The target, a peptidase C39 domain-containing protein from Pseudomonadota: MFNDNPVVYGKIKLQSWKARRDFNIVKQDLDFSCGAASVATLLNNFYGQKLTEEEVLEKLGKEQMRASFEDMRRIMPDLGFEAKGYALSFEQLAQLKIPVIVYLKYRKDDHFSVLRGVDGNTVLLADPSPGHVSMSRAQFLEAWQTREGNLAGKILAVVPKGRDAGGDKAFFTRSPKRQTEFAVGQVKWWRAY

The starting design, a 63-residue minibinder: QNEEEIEIEEFVERLISSLRQFGEAVAYFDPEAEDIVFKVRLSKDKGATREDVFEKVEELLNQ

The predicted pose of the binder on its target:
Amino acid sequence: MFNDNPVVYGKIKLQSWKARRDFNIVKQDLDFSCGAASVATLLNNFYGQKLTEEEVLEKLGKEQMRASFEDMRRIMPDLGFEAKGYALSFEQLAQLKIPVIVYLKYRKDDHFSVLRGVDGNTVLLADPSPGHVSMSRAQFLEAWQTREGNLAGKILAVVPKGRDAGGDKAFFTRSPKRQTEFAVGQVKWWRAY
Amino acid sequence: QNEEEIEIEEFVERLISSLRQFGEAVAYFDPEAEDIVFKVRLSKDKGATREDVFEKVEELLNQ
Repeated sequence: MFNDNPVVYGKIKLQSWKARRDFNIVKQDLDFSCGAASVATLLNNFYGQKLTEEEVLEKLGKEQMRASFEDMRRIMPDLGFEAKGYALSFEQLAQLKIPVIVYLKYRKDDHFSVLRGVDGNTVLLADPSPGHVSMSRAQFLEAWQTREGNLAGKILAVVPKGRDAGGDKAFFTRSPKRQTEFAVGQVKWWRAY
Repeated sequence: QNEEEIEIEEFVERLISSLRQFGEAVAYFDPEAEDIVFKVRLSKDKGATREDVFEKVEELLNQ
């Protein structure tokens, strides 16, 4: 008698994994460019624009400095949009019907990302660094709730000044499907031969 | 520190956690081949198939 339980073996090429993680995302090329990449990602997907990170950085005019929400707001009229910053509770965030840029403080670093999905338990990001990411409410709040006393986080809302040029409105969802059970554990089975 | 390595480790952890619903599972990143490798010994009492494993993997890749 022997153990003959079937063994399933598979491989996922890193390049294929990356391509899926990065689908329709303008990735940041520089440590300070996450805001520019987030603007491009949001406007390209939801509003049908064709911006590169470089084009947004050029409009920002901030050589080697991370853009603020005010910097991003300032350039939006020249792109055909209006933007406004808000401090929201999570309950207010979960009522959104459009994608927004979110400000995150992660491991002491300021970061900007695109929120493209939210419900009471889950947040989906189209992030300029890791790409598409799902987070639990708890994981997201650890990075997003930077305003003491109000349990609030910051967003930048962006809307067209005139007619909406179109785009993929399915980019945003109020029904995110993924849960992230995030465990920052070591994967110890790495081998070098 | 390396964002790509952290992202890979996070995906590998989710892969292991998800595949354990089907049986004993391991996964890791092979840096020489640049492959994320997984292996599942299916548990007879869970009724899982090879197709269930690959469907779950595809689901994880599309998120």

The binder's second strand pairs with the target's backbone from Pro6 to Leu14, while its two helices meet target side chains including Val8, Ile12, Trp17 and Arg20. All structures and binding effects here are computed, not measured. Swaps are always in the binder, and the starting design is the first running best.

## Mutant 1

Problem: Ile6 and Glu10 in the first helix and Ser43 in a loop only graze the target. Gain, loss or no change from Ile6→Arg, Glu10→Arg and Ser43→Ala?

Solution: No real change is predicted, so the starting design stays. Neither arginine finds a steady partner, and Ala43 remains peripheral.

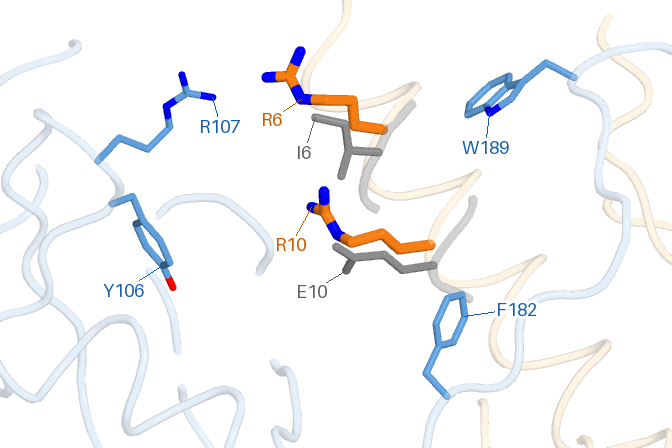
Glu10→Arg and Ile6→Arg, with old side chains gray, new ones orange, and target Tyr106, Arg107, Phe182 and Trp189 blue. Each close-up shows one of several predicted models, with close polar atoms joined by dashes; the text counts only contacts that most of the models share.

## Mutant 2

Problem: Helix residue Glu3 hydrogen-bonds to target Ser129, Glu7 rests on target Pro130, and strand residue Lys39 on target Tyr9. Do Glu3→Gln, Glu7→Tyr and Lys39→Tyr do anything to binding?

Solution: Yes, they strengthen predicted binding, giving a new running best. Gln3 loses the hydrogen bond, Tyr7 still meets target Pro130, and Tyr39 covers target Val7 and Tyr9. Aromatic rings may suit these nonpolar surfaces, though no swap is isolated.

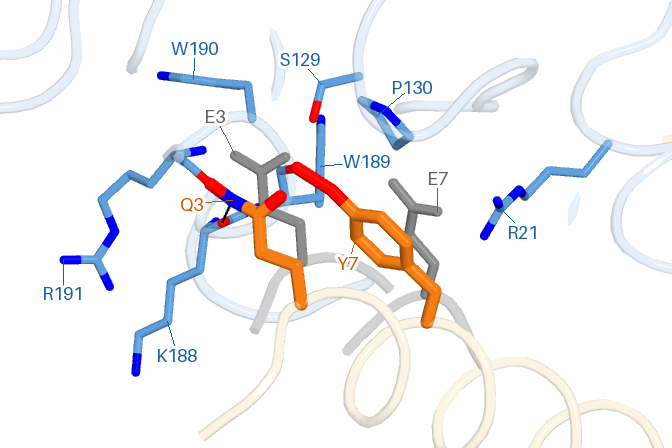
Glu7→Tyr and Glu3→Gln near target Ser129, Pro130 and Trp189.

## Mutant 3

Problem: Strand residue Ile36 pairs with the backbone of target Ile12 and touches the side chains of target Ile12 and Trp17. Is this a worse binder after Ile36→Pro?

Solution: Yes, it is predicted to bind far worse, with no reliable placement on the target, and is discarded. Proline lacks a backbone NH and fits strands poorly, so it probably breaks the pairing.

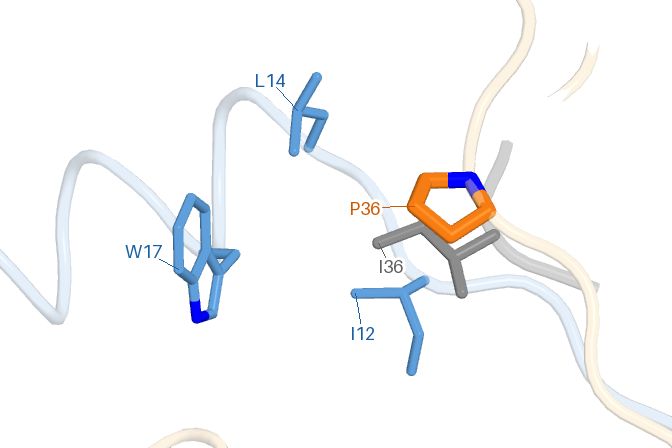
Ile36→Pro beside target Ile12, Leu14 and Trp17.

## Mutant 4

Problem: Tyr7 lies on target Pro130, Tyr39 covers target Val7 and Tyr9, and Ser43 brushes target Asn5. Is binding better after Tyr7→Glu, Tyr39→Leu and Ser43→Ala, or not?

Solution: Not. Predicted binding is far worse, the docking is uncertain, and Mutant 2 stays. Ala43 was tolerated in Mutant 1, which casts suspicion on removing the two rings.

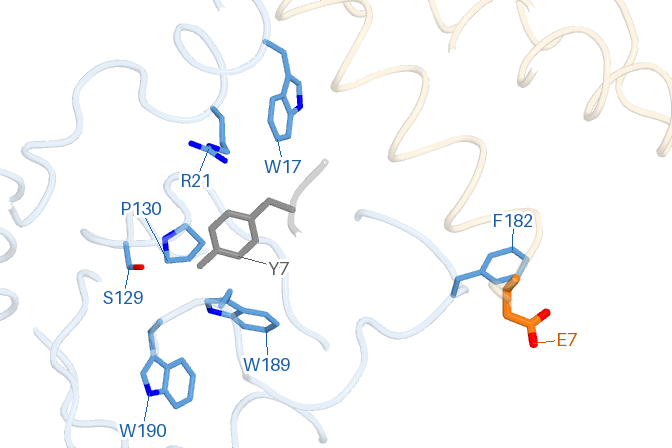
Tyr7→Glu, overlaid on the running best, near target Trp17, Arg21 and Pro130.

## Mutant 5

Problem: Tyr39 covers target Val7 and Tyr9, and Leu61 in the second helix nestles against target Ile12, Trp17 and Arg20. Is binding lost with Tyr39→Trp and Leu61→Glu?

Solution: Yes, predicted binding declines steeply, and both are dropped. Trp39 keeps its partners. Glu61 forms a salt bridge with target Arg20, but binder Glu58 loses its own, and positions 36 and 61 both leave target Trp17. A charge probably disrupts this hydrophobic cluster.

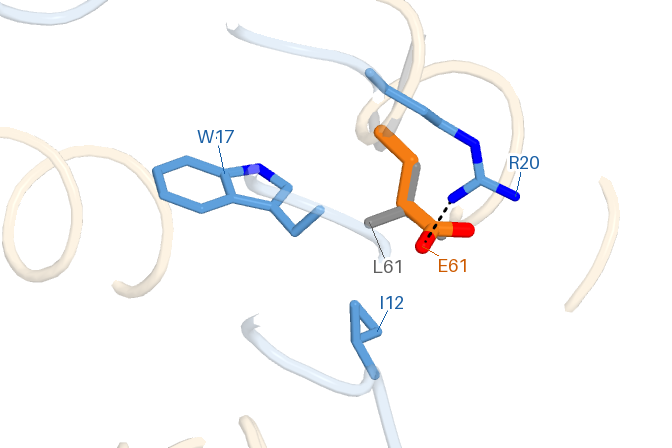
Leu61→Glu among target Ile12, Trp17 and Arg20.

## Mutant 6

Problem: Leu15 in the first helix grazes target Ile12, and Tyr39 lies over target Val7 and Tyr9. Gain, loss or no change from Leu15→Pro and Tyr39→Gln?

Solution: A large predicted loss, so neither is kept. No convincing complex emerges. A mid-helix proline may damage the fold, though losing the ring could contribute.

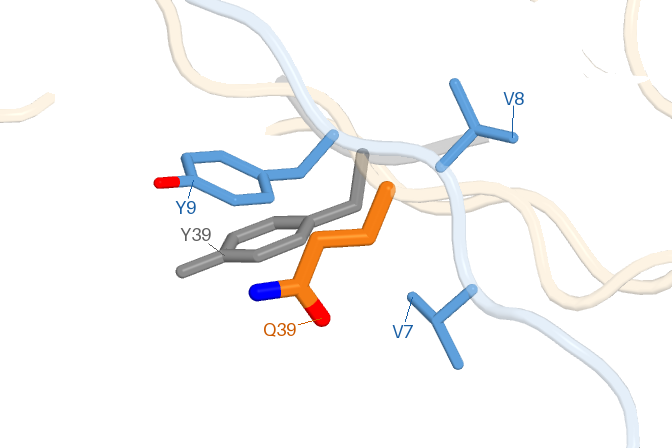
Tyr39→Gln beside target Val7, Val8 and Tyr9.

## Mutant 7

Problem: In the first helix, Glu13 has no steady partner and Arg14 leans on target Gln179. Do Glu13→Gln and Arg14→Gln do anything to binding?

Solution: Yes, they improve predicted binding, and this becomes the running best. Gln13 stays free and Gln14 merely skims target Gln179 and Phe182, so contacts do not explain the gain. Arg14 sat near target Arg21 in the starting design, so reduced repulsion is one possibility.

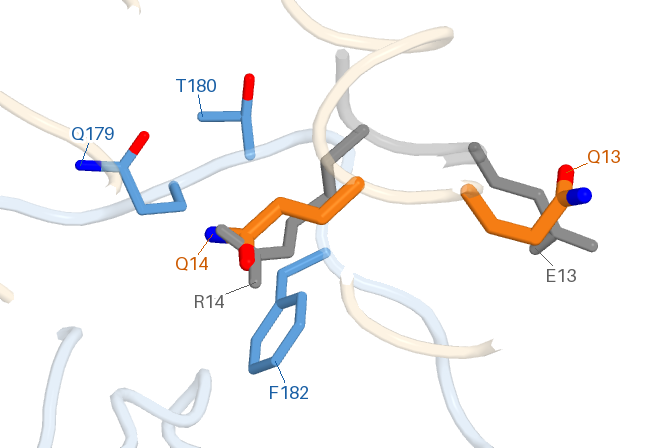
Arg14→Gln and Glu13→Gln near target Gln179, Thr180 and Phe182.

## Mutant 8

Problem: Ile6 makes no lasting contact with the target. Is this a worse binder after Ile6→Arg alone?

Solution: No, it is predicted to bind about the same, and Mutant 7 stays. Arg6 also finds no partner, suggesting an exposed, tolerant position.

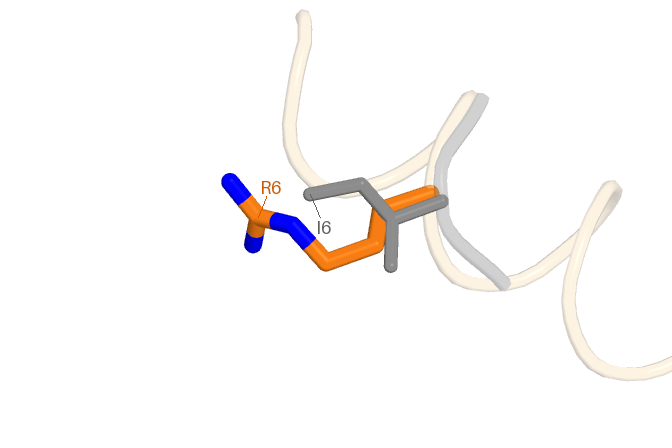
Ile6→Arg, with no target residue close enough to draw.

## Mutant 9

Problem: Helix residue Ser17 brushes target Glu181, while Ile36 pairs with target Ile12 and touches target Trp17. Is binding better after Ser17→Asn and Ile36→Asp, or not?

Solution: Not. It is far worse in the prediction, which finds no dependable pose, and both are dropped. Aspartate is the likelier culprit, being a poor strand former that puts charge into a hydrophobic patch.

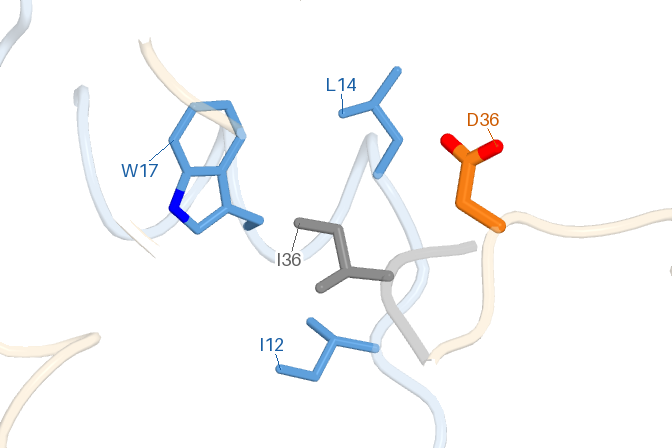
Ile36→Asp, overlaid on the running best, beside target Ile12, Leu14 and Trp17.

## Mutant 10

Problem: Helix residue Phe11 presses on target Ile12 and Trp17. In the strand, Glu34 pairs with target Leu14, and Arg41 hydrogen-bonds to the backbone of target Asn3 and Asn5. Is binding lost with Phe11→Val, Glu34→Asp and Arg41→Leu?

Solution: Yes, predicted binding falls sharply, the placement is doubtful, and none is kept. Valine offers less bulk and leucine's side chain cannot hydrogen-bond, but the three effects cannot be separated.

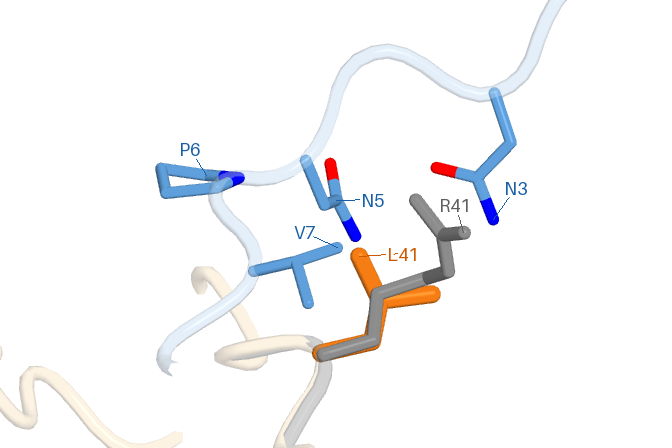
Arg41→Leu, overlaid on the running best, near target Asn3, Asn5 and Val7.

## Mutant 11

Problem: Ile6 is free, Glu10 skims target Phe182, and Glu34 pairs with target Leu14. Gain, loss or no change from Ile6→Arg, Glu10→Ile and Glu34→Asp?

Solution: A predicted loss, so Mutant 7 stays. The binder shifts, Ile10 finds no steady partner, and Asp34 keeps the pairing. Arg6 alone was neutral, and aspartate's weak strand preference may be responsible, though the contacts do not settle it.

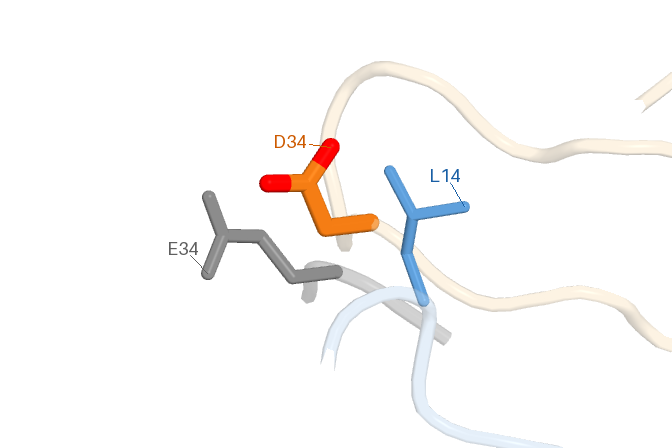
Glu34→Asp beside target Leu14.

## Mutant 12

Problem: Phe11 meets target Ile12 and Trp17, and Phe54 in the second helix covers target Val8 and Gly10. Do Phe11→Leu and Phe54→Leu do anything to binding?

Solution: Yes, they greatly weaken predicted binding and are discarded. Leu11 no longer reaches target Ile12, Leu54 hardly reaches target Val8, and binder Ile36 leaves target Trp17. Leucines apparently fill this space too poorly.

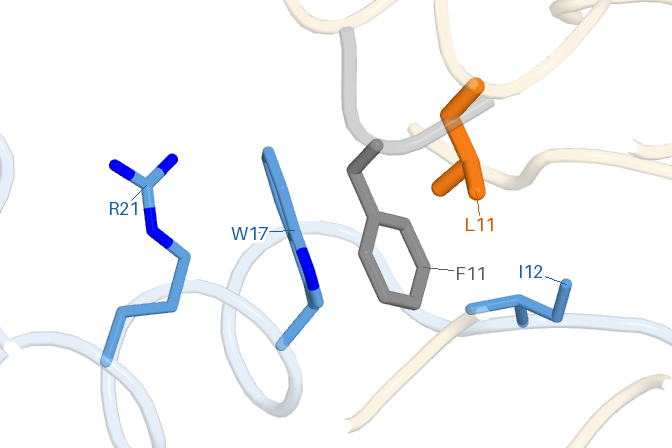
Phe11→Leu near target Ile12, Trp17 and Arg21.

## Mutant 13

Problem: Helix residue Glu4 forms a salt bridge with target Lys18, Tyr39 covers target Val7 and Tyr9, and Leu61 meets target Ile12, Trp17 and Arg20. Is this a worse binder after Glu4→Arg, Tyr39→Lys and Leu61→Glu?

Solution: Yes, its predicted binding is far worse, and all three are dropped. Arg4 loses the bridge, while Lys39 keeps its neighbours. As in Mutant 5, Glu61 bridges to target Arg20 while positions 36 and 61 leave target Trp17, again implicating that charge.

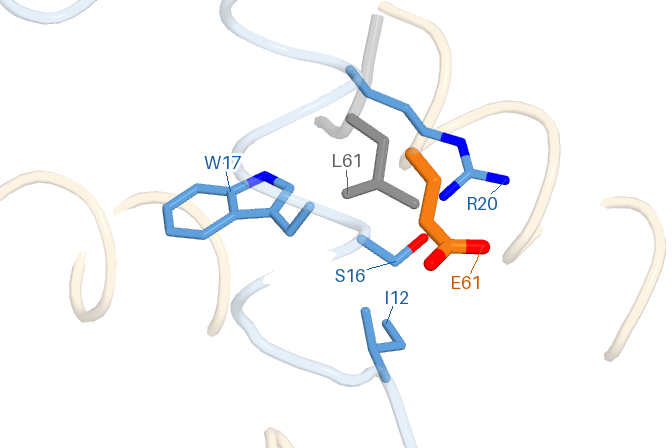
Leu61→Glu near target Ile12, Ser16, Trp17 and Arg20.

## Mutant 14

Problem: Glu10 skims target Phe182, and loop residue Lys44 touches target Asn5 and forms a salt bridge with target Asp4. Is binding better after Glu10→Lys and Lys44→Ser, or not?

Solution: Not. It is predicted to be worse, and Mutant 7 stays. Lys10 has no steady partner, and Ser44 loses the bridge and most contact with target Asn5. Since Mutant 1 tolerated a positive charge at 10, shortening Lys44 seems the likelier cause.

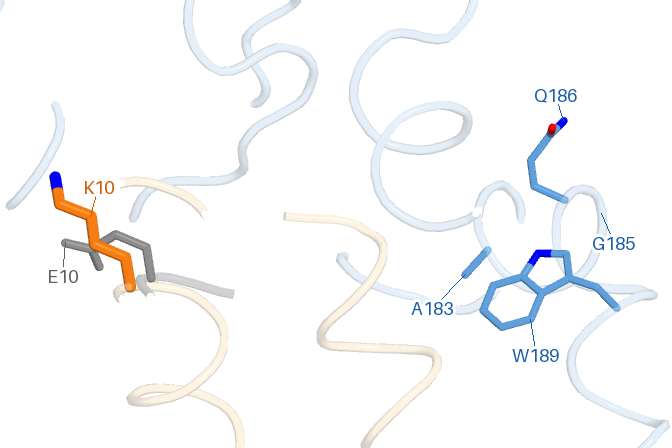
Glu10→Lys near target Gly185, Gln186 and Trp189.

## Mutant 15

Problem: Glu4 lies against target Lys18, forming a salt bridge. Is binding lost with Glu4→Leu?

Solution: No, it is gained in the prediction, making a new running best. Leu4 contacts target Trp17, Lys18 and Tyr193, while binder Gln3 and Tyr7 reach target Trp189 and Tyr193, respectively. Burying nonpolar surface probably outweighs an exposed salt bridge.

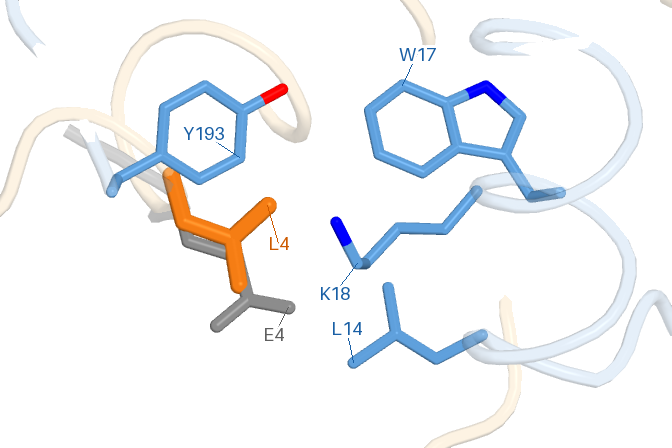
Glu4→Leu among target Leu14, Trp17, Lys18 and Tyr193.

## Mutant 16

Problem: Glu10 now rests on target Gly185, and Lys56 in the second helix has no steady partner. Gain, loss or no change from Glu10→Ile and Lys56→Glu?

Solution: A predicted gain, and both are kept. Ile10 settles on target Phe182, Glu56 forms a salt bridge with target Lys177, and binder Gln14 hydrogen-bonds to the backbone of target Lys177 and Arg178. Ile10 found no partner in Mutant 11, so any benefit from it probably depends on context.

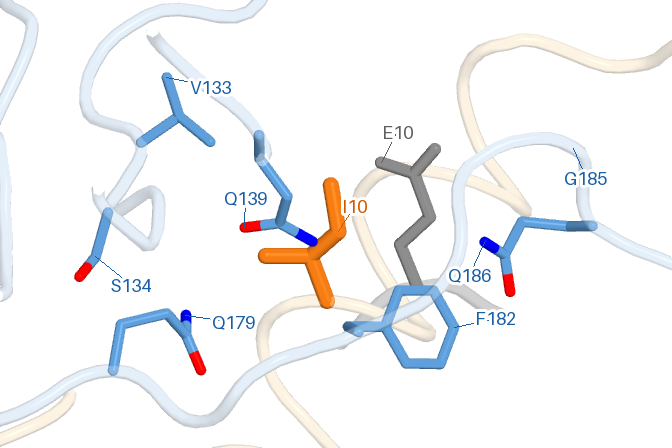
Glu10→Ile near target Val133, Phe182 and Gly185.

## The overall best

Mutant 16 is predicted to bind far better than the starting design. It carries Glu3→Gln, Glu4→Leu, Glu7→Tyr, Glu10→Ile, Glu13→Gln, Arg14→Gln, Lys39→Tyr and Lys56→Glu.

Its sequence: QNQLEIYIEIFVQQLISSLRQFGEAVAYFDPEAEDIVFYVRLSKDKGATREDVFEEVEELLNQ

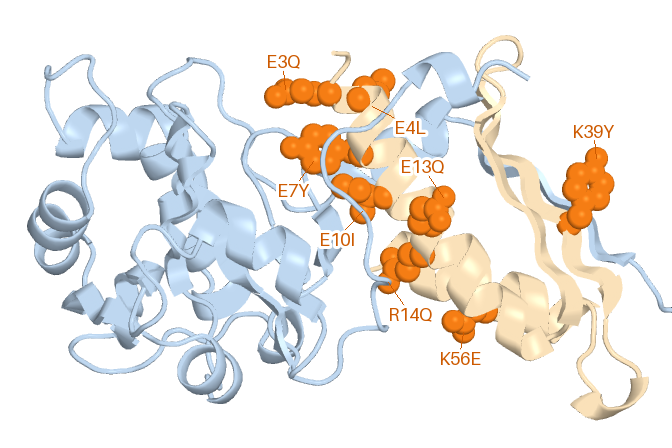
The final complex, target pale blue and binder pale orange, with side chains that differ from the start as orange spheres.

## What this target wants

The predictions favor an unbroken binder strand from 34 to 42, paired with the target's backbone. They favor bulky hydrophobic side chains around target Ile12 and Trp17, supplied by binder Leu4, Phe11, Ile36 and Leu61, with Phe54 covering target Val8.

At the edges, where the evidence comes from combined swaps, they favor binder tyrosines at 7 and 39, neutral glutamines at 13 and 14, and long basic side chains at 41 and 44. Binder Ile10 against target Phe182 and Glu56 facing target Lys177 help as a pair, while position 6 tolerates arginine.

They disfavor proline in the binder's pairing strand or first helix, aspartate at 34 or 36, smaller side chains at 11 and 54, and glutamate at 61, even when it forms a salt bridge.